# Shaping a minibinder against a hemerythrin-like protein

The target was a hemerythrin-like domain-containing protein from unclassified Candidatus Riflebacteria, possibly a single domain of the full protein. Its binding site was a mostly helical surface where hydrophobic side chains lay among glutamates and lysines.

Target sequence: MKVVENNYVLALSKEHKLILETLGELDSILKLSASDEMISQLKNIIEPFLAKLIRHQEFEEEVIFKSALEAMPSERIISIVLRLQKDHGVFLTSIEAILSNILYLTESDNLRQSVKMGLSHILNLIKKHSIIEVKELFPLITSNSRCRQLIEQYAKRHTN

Starting minibinder, 75 residues: MFRRFHEFNGFRMSSPAVAYFLDRAMEVFDMLVRHFPDRDAASGSSSDSSSRLEALFRVAEKRMEEALDEDDDDD

This is the structural model for those sequences.
Amino acid sequence: MKVVENNYVLALSKEHKLILETLGELDSILKLSASDEMISQLKNIIEPFLAKLIRHQEFEEEVIFKSALEAMPSERIISIVLRLQKDHGVFLTSIEAILSNILYLTESDNLRQSVKMGLSHILNLIKKHSIIEVKELFPLITSNSRCRQLIEQYAKRHTN
Amino acid sequence: MFRRFHEFNGFRMSSPAVAYFLDRAMEVFDMLVRHFPDRDAASGSSSDSSSRLEALFRVAEKRMEEALDEDDDDD
Repeated sequence: MKVVENNYVLALSKEHKLILETLGELDSILKLSASDEMISQLKNIIEPFLAKLIRHQEFEEEVIFKSALEAMPSERIISIVLRLQKDHGVFLTSIEAILSNILYLTESDNLRQSVKMGLSHILNLIKKHSIIEVKELFPLITSNSRCRQLIEQYAKRHTN
Repeated sequence: MFRRFHEFNGFRMSSPAVAYFLDRAMEVFDMLVRHFPDRDAASGSSSDSSSRLEALFRVAEKRMEEALDEDDDDD
């Protein structure tokens, strides 16, 4: 039996990969010696990354989760969506906290270590989050024709 | 009288992540209500639809409570 692929789900999977690559790049930069150049590099990466993360999560919330709940209301879908919504809140607020601390890295070794630990923690959580979406949620939404139709409908509203 | 949940643990003051989550989770309850639009029509004969909606609400409430209690996802 063939599974119908969904272009939005494929795009989200690619976005998860890019998000993880960006966090890996940030982690690598944080292993370097603190300097004005390192801080500038981190800021230049984190600001556009945060904008992309916000848009990625808004699409999942407004299109993907909404469509899944409407098409397939079940204990499993509710549990998955609520778990993923918690994760989104954690990611957004944690990255914002890192960004607001990044300008002070050269003032304190403790602050630098705190940013490194926070970034490493968030990378782990995003990996676990991506696994849940790819292995548990996306197969369910791509196998349900009503869910695919709702995704198309909500996606058009989201981009307009 | 129940002790009020700490505003330190509340959404507006101590944890922006908790506030974000609860705003999104309330939409799950809204979707469940809208998704069972025949609730009034089932008042006389269709107890299965009402039982299913109540079971889904209980799951959503339980998962929301569990998410709020899980401050350490550092497994």

All structures and binding outcomes described here were computed, not measured. Each candidate was made from the best design so far, called the baseline, and compared with it.

## Helix 2 and its surroundings

The first candidate combined A17L, Y20H and F21S, and predicted binding was reduced. In the binder's second helix, Ala17 had rested on target Thr93, Tyr20 on target His88, Gly89 and Leu92, and Phe21 on target Leu82, Gln85 and Lys86. The variant could not be placed reliably. Losing the phenyl ring plausibly removed useful packing, but any of the substitutions could have contributed.

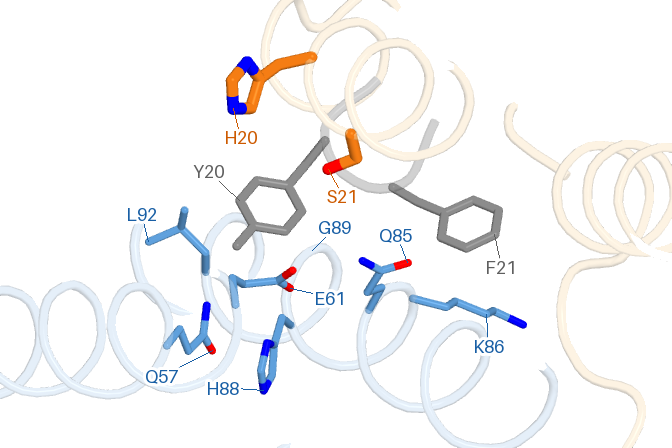
F21S and Y20H overlaid on the baseline pose near target Gln85, Lys86, His88 and Leu92, with old side chains gray, new ones orange and target residues blue. Throughout, dashed lines are the polar contacts of just the one model drawn; only those that persist from model to model count as bonds in the text.

A17I alone greatly reduced predicted binding. Where the alanine's methyl group had met target Thr93, isoleucine gave no dependable arrangement of the complex, suggesting too little room for a bulky, branched side chain.

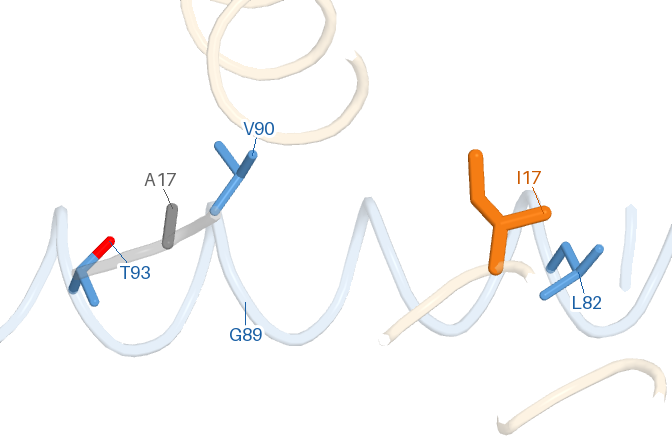
A17I overlaid on the baseline pose near target Gly89, Val90 and Thr93.

Together, N9Y, R24K and M64I greatly improved predicted binding, and this candidate became the baseline. Binder Lys24 kept the arginine's packing against target Glu61 and Gln85 and its backbone hydrogen bond to Gln85, while adding salt bridges to target Glu58 and Glu62. In helix 3, Ile64 settled against target Leu82, which methionine had only grazed. Position 9, in helix 1, made no consistent contact before or after.

The binder also shifted, separating its Met31 from target Glu70 and its Asp73 from target Lys86. Better charge pairing and firmer hydrophobic packing were both plausible sources of the gain, but neither was tested separately.

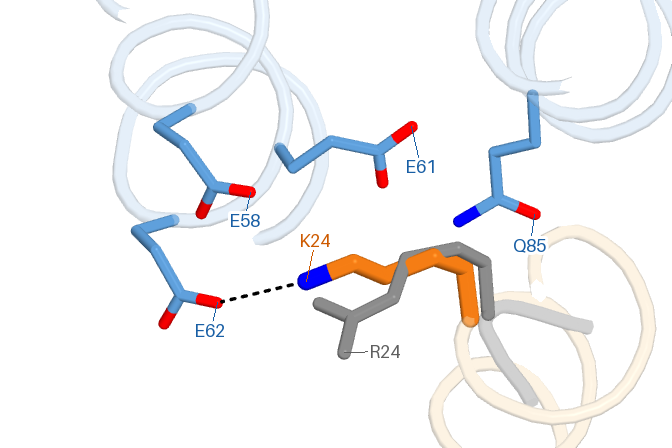
R24K with target Glu58, Glu61, Glu62 and Gln85.

With A25M, predicted binding was sharply reduced. Binder Ala25 had lightly brushed target Leu82 and Gln85, and the methionine variant had no well-defined position on the target. The longer side chain may have crowded the facing helices.

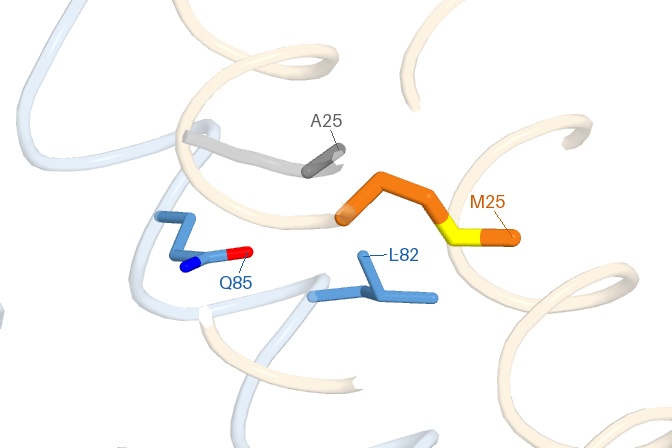
A25M overlaid on the baseline pose beside target Leu82 and Gln85.

## Packing across helices 2 and 3

A candidate carrying F5M, F11L and L56R showed greatly reduced predicted binding. Binder Leu56 had nestled against target Pro73, Ser74 and Ile78, a largely nonpolar patch that probably suited a charged arginine poorly. The helix 1 phenylalanines had no regular target contact but may have supported the binder's fold. With no trustworthy complex, these explanations could not be separated.

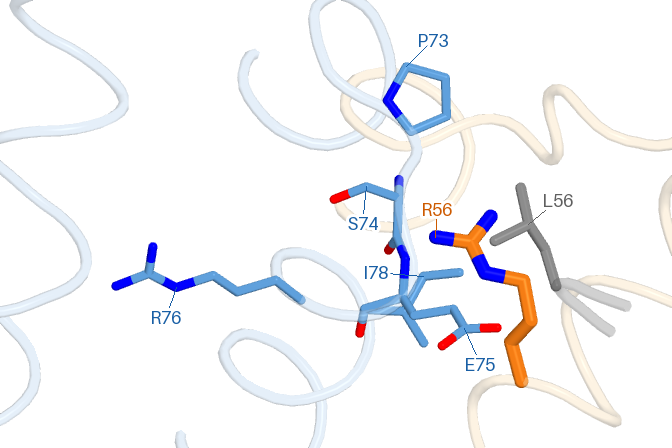
L56R overlaid on the baseline pose near target Pro73, Ser74, Glu75 and Ile78.

Combining K24E, V28L and R52A strongly reduced predicted binding, and the binder's placement became uncertain. Glutamate at position 24 put a negative charge where lysine had paired with target Glu58 and Glu62, making repulsion a likely factor. The other substitutions may also have mattered, since binder Val28 had fitted against target Leu69 and Leu82, and binder Arg52 had just reached target Pro73.

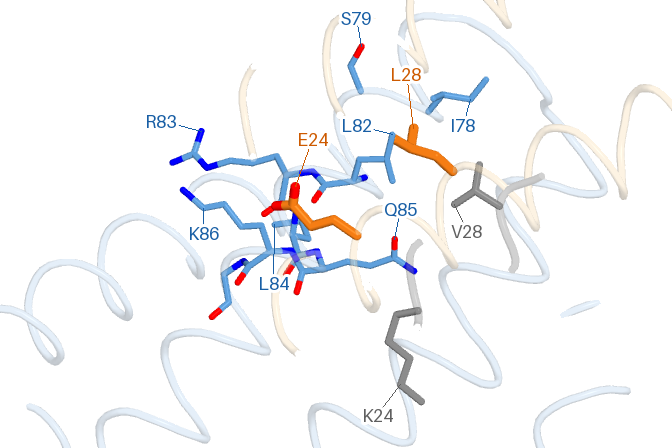
K24E and V28L overlaid on the baseline pose, with target Ile78, Leu82, Gln85 and Lys86.

F5L, F21N and A67G together left predicted binding much reduced, with no convincing bound arrangement. Binder Phe21 had covered target Leu82, Gln85 and Lys86, and binder Ala67 had met that lysine through packing and a backbone hydrogen bond. Phe5 of the binder had no lasting target contact. Small, polar asparagine probably replaced the aromatic surface poorly, and glycine may have loosened helix 3.

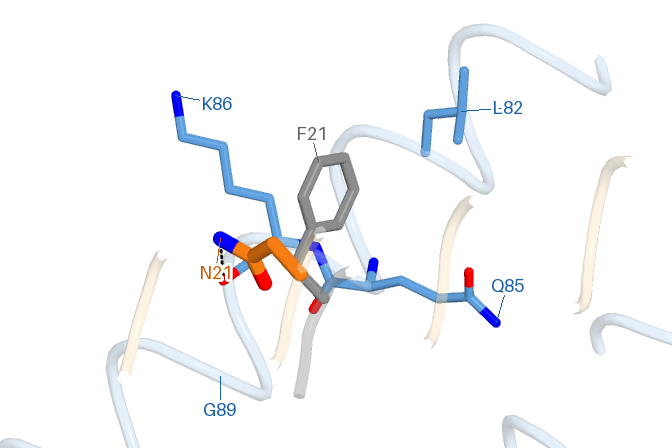
F21N with target Leu82, Gln85, Lys86 and Gly89.

## Helix 3 along target Glu75 to Lys86

V59H improved predicted binding and was carried forward. Valine had touched only target Glu75. Histidine kept that contact, reached target Ile78, and formed hydrogen bonds to the target's Ser79 and Glu75 backbone. This wider reach apparently outweighed losses elsewhere: binder Pro16 left target Thr93, binder Ala17 left target Val90, and binder Arg63 lost its hydrogen bond to Ser79.

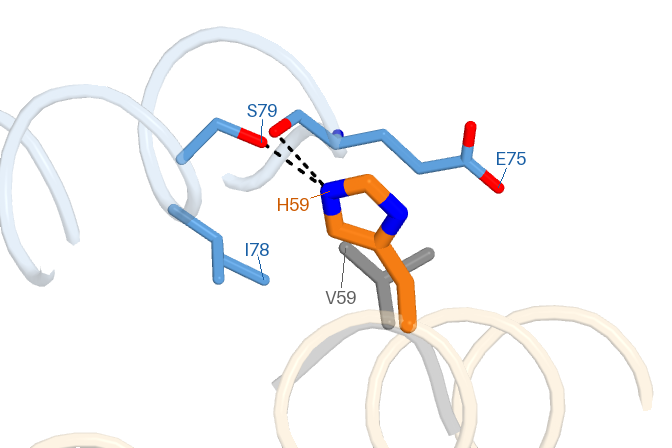
V59H with target Glu75, Ile78 and Ser79.

At the same position, H59F improved predicted binding further and entered the baseline. Phenylalanine gave up the hydrogen bonds but still lay against target Glu75 and Ile78, suggesting that ring packing mattered more here than polar bonding.

Changes elsewhere may have contributed. Binder Glu27 gained a salt bridge to target Lys66, while binder Leu32 and Arg34 reached target Pro73 and Glu70, respectively. Meanwhile, binder Leu56 left target Glu75, and target Lys86 lost its packing with binder Ala67 and its salt bridge with binder Asp71.

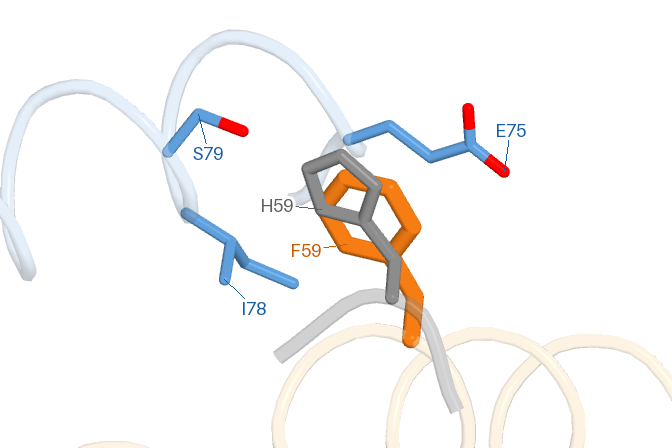
H59F with target Glu75, Ile78 and Ser79.

After H35L, F59H and R63V, predicted binding was essentially unchanged, so the baseline stayed. In helix 2, Leu35 kept the histidine's packing against target Glu70 and Pro73 but lost its hydrogen bond to that glutamate's backbone. Binder His59 recovered its earlier hydrogen bonds, and binder Val63 leaned on target Leu82, which arginine had only skimmed. Binder Lys24 lost its salt bridge to target Glu62 and its hydrogen bond to target Gln85, so gains and losses may have cancelled.

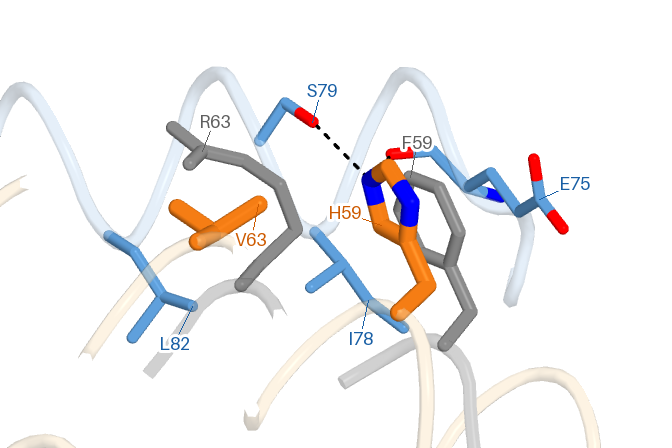
F59H and R63V with target Glu75, Ile78, Ser79 and Leu82.

A67L made no appreciable difference to predicted binding and was not kept. Leucine preserved the backbone hydrogen bond to target Lys86 and added packing against target Leu82, Arg83 and Lys86. Binder Glu70 and Asp71 gained salt bridges to target Arg83 and Lys86, respectively, while binder Glu27 lost its bridge to target Lys66. A richer set of contacts did not guarantee a better prediction.

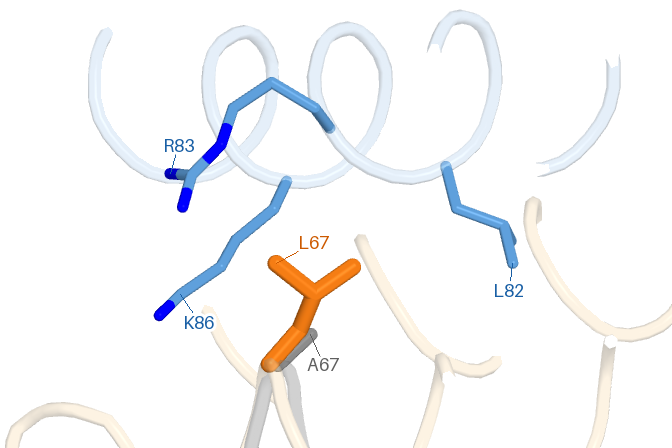
A67L with target Leu82, Arg83 and Lys86.

## The Leu82 patch and the interface margins

A19R left predicted binding about the same and was set aside. Neither alanine nor arginine at this helix 2 position held a consistent target contact, which probably explained the tolerance.

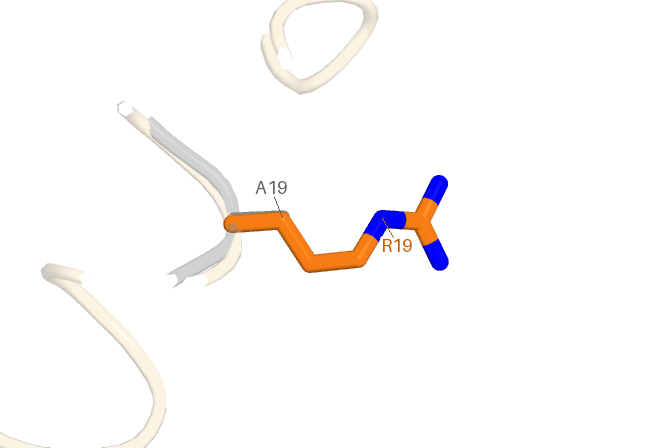
A19R, with no target residue near enough to be drawn.

R63V on its own reduced predicted binding. Arginine had made only glancing contact with target Ser79 and Leu82, whereas valine sat against Leu82. However, binder Lys24 lost its hydrogen bond to target Gln85, binder Glu27 its salt bridge to target Lys66, and binder Leu32 its contact with target Pro73. These losses along helix 2 may have outweighed the added packing along helix 3. The earlier candidate containing R63V had held level, so its effect seemed to depend on the accompanying substitutions.

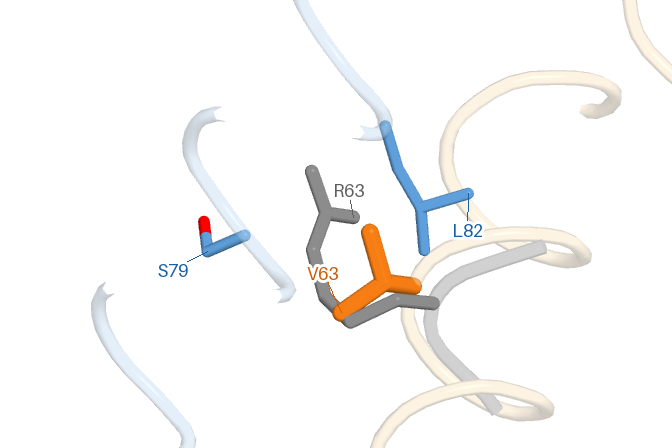
R63V with target Ser79 and Leu82.

I64W brought a large reduction in predicted binding. Isoleucine had fitted against target Leu82, but no reliable complex emerged with tryptophan, whose double ring was perhaps too large for the space.

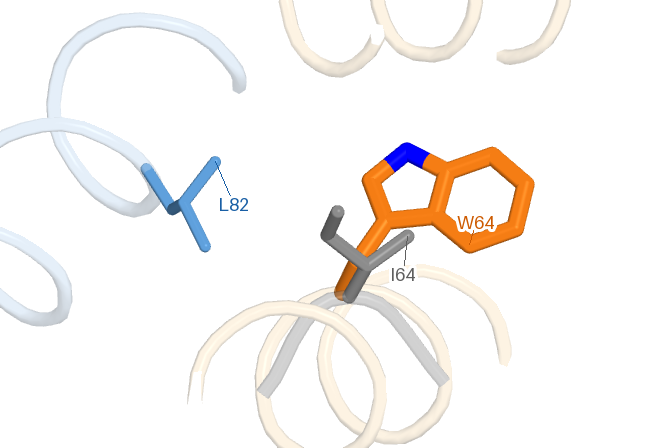
I64W with target Leu82.

For M31W, predicted binding was greatly reduced. In helix 2, tryptophan kept the methionine's contacts with target Lys66, Leu69 and Glu70 and added target Tyr154. Around it, binder Tyr20 and Lys24 made new interactions with target Glu61, but the salt bridges to target Glu62 and Lys66 disappeared, as did binder Leu32's contact with target Pro73. The ring may have disturbed its neighbours, although the contacts did not clearly explain so large a drop.

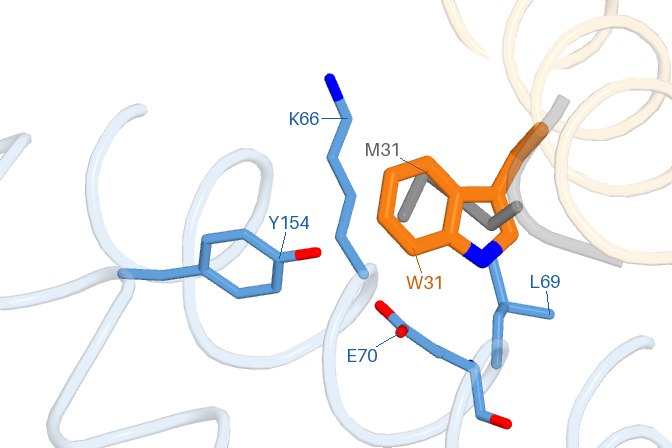
M31W with target Lys66, Leu69, Glu70 and Tyr154.

With D71A, predicted binding was practically unchanged, and the baseline was retained. This aspartate in a binder loop had no stable target partner, and alanine only grazed target Lys86. Binder Lys24 regained a salt bridge to target Glu58 without evident benefit.

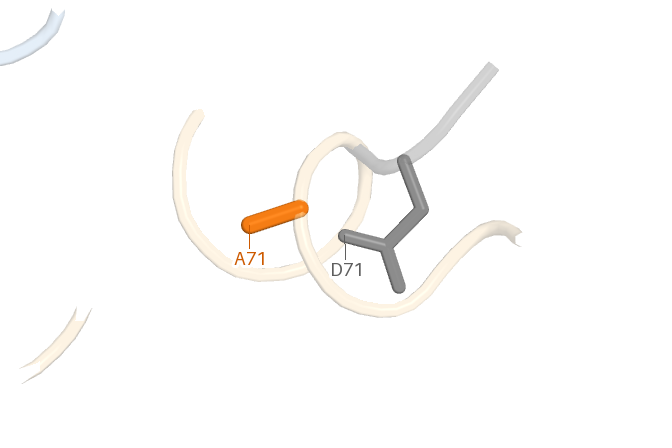
D71A, with the old binder overlaid on the new pose and no target residue near enough to be drawn.

The combination of A17V, R63M and I64M greatly reduced predicted binding and left the bound geometry unresolved. Binder Ala17 had sat against target Thr93 and binder Ile64 against target Leu82, while binder Arg63 had made only faint contact. Crowding at position 17 would have matched the A17I result, but this candidate did not isolate it.

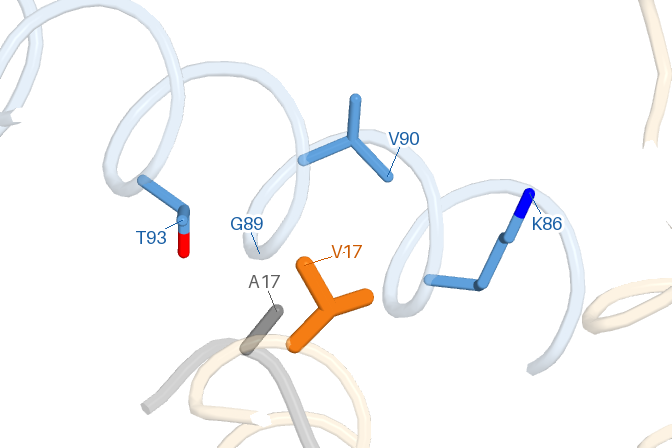
A17V with target Lys86, Gly89, Val90 and Thr93.

## The interface as a whole

The best design was the baseline established by H59F. It differed from the start by N9Y, R24K, V59F and M64I, with greatly improved predicted binding and a confidently modelled interface.

Final sequence: MFRRFHEFYGFRMSSPAVAYFLDKAMEVFDMLVRHFPDRDAASGSSSDSSSRLEALFRFAEKRIEEALDEDDDDD

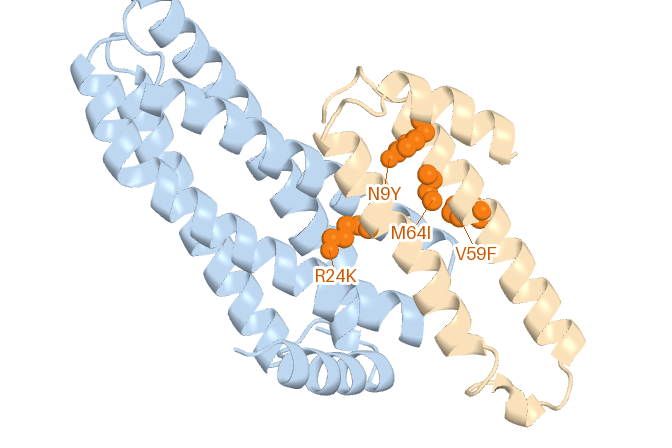
The final complex, with the target pale blue, the binder pale orange and side chains that differ from the start as orange spheres.

The predictions favored a binder that covered the target's hydrophobic surface at Leu69, Pro73, Ile78 and Leu82 and met the neighbouring glutamates with a positive charge. The clearest preference was for a ring at binder position 59, where phenylalanine surpassed histidine and histidine surpassed valine. Lysine at 24 and isoleucine at 64 were favored as part of a combination. Aromatic side chains at binder positions 20 and 21 and aliphatic ones at 28 and 56 also carried the interface, although these were only ever changed alongside other residues.

The predictions also favored keeping alanine at binder positions 17 and 25, methionine at 31, and arginine over valine at 63. They argued against bulk at 17 or 25 and tryptophan at 31 or 64, and, less directly, against a negative charge at 24, a small polar residue at 21 or arginine at 56.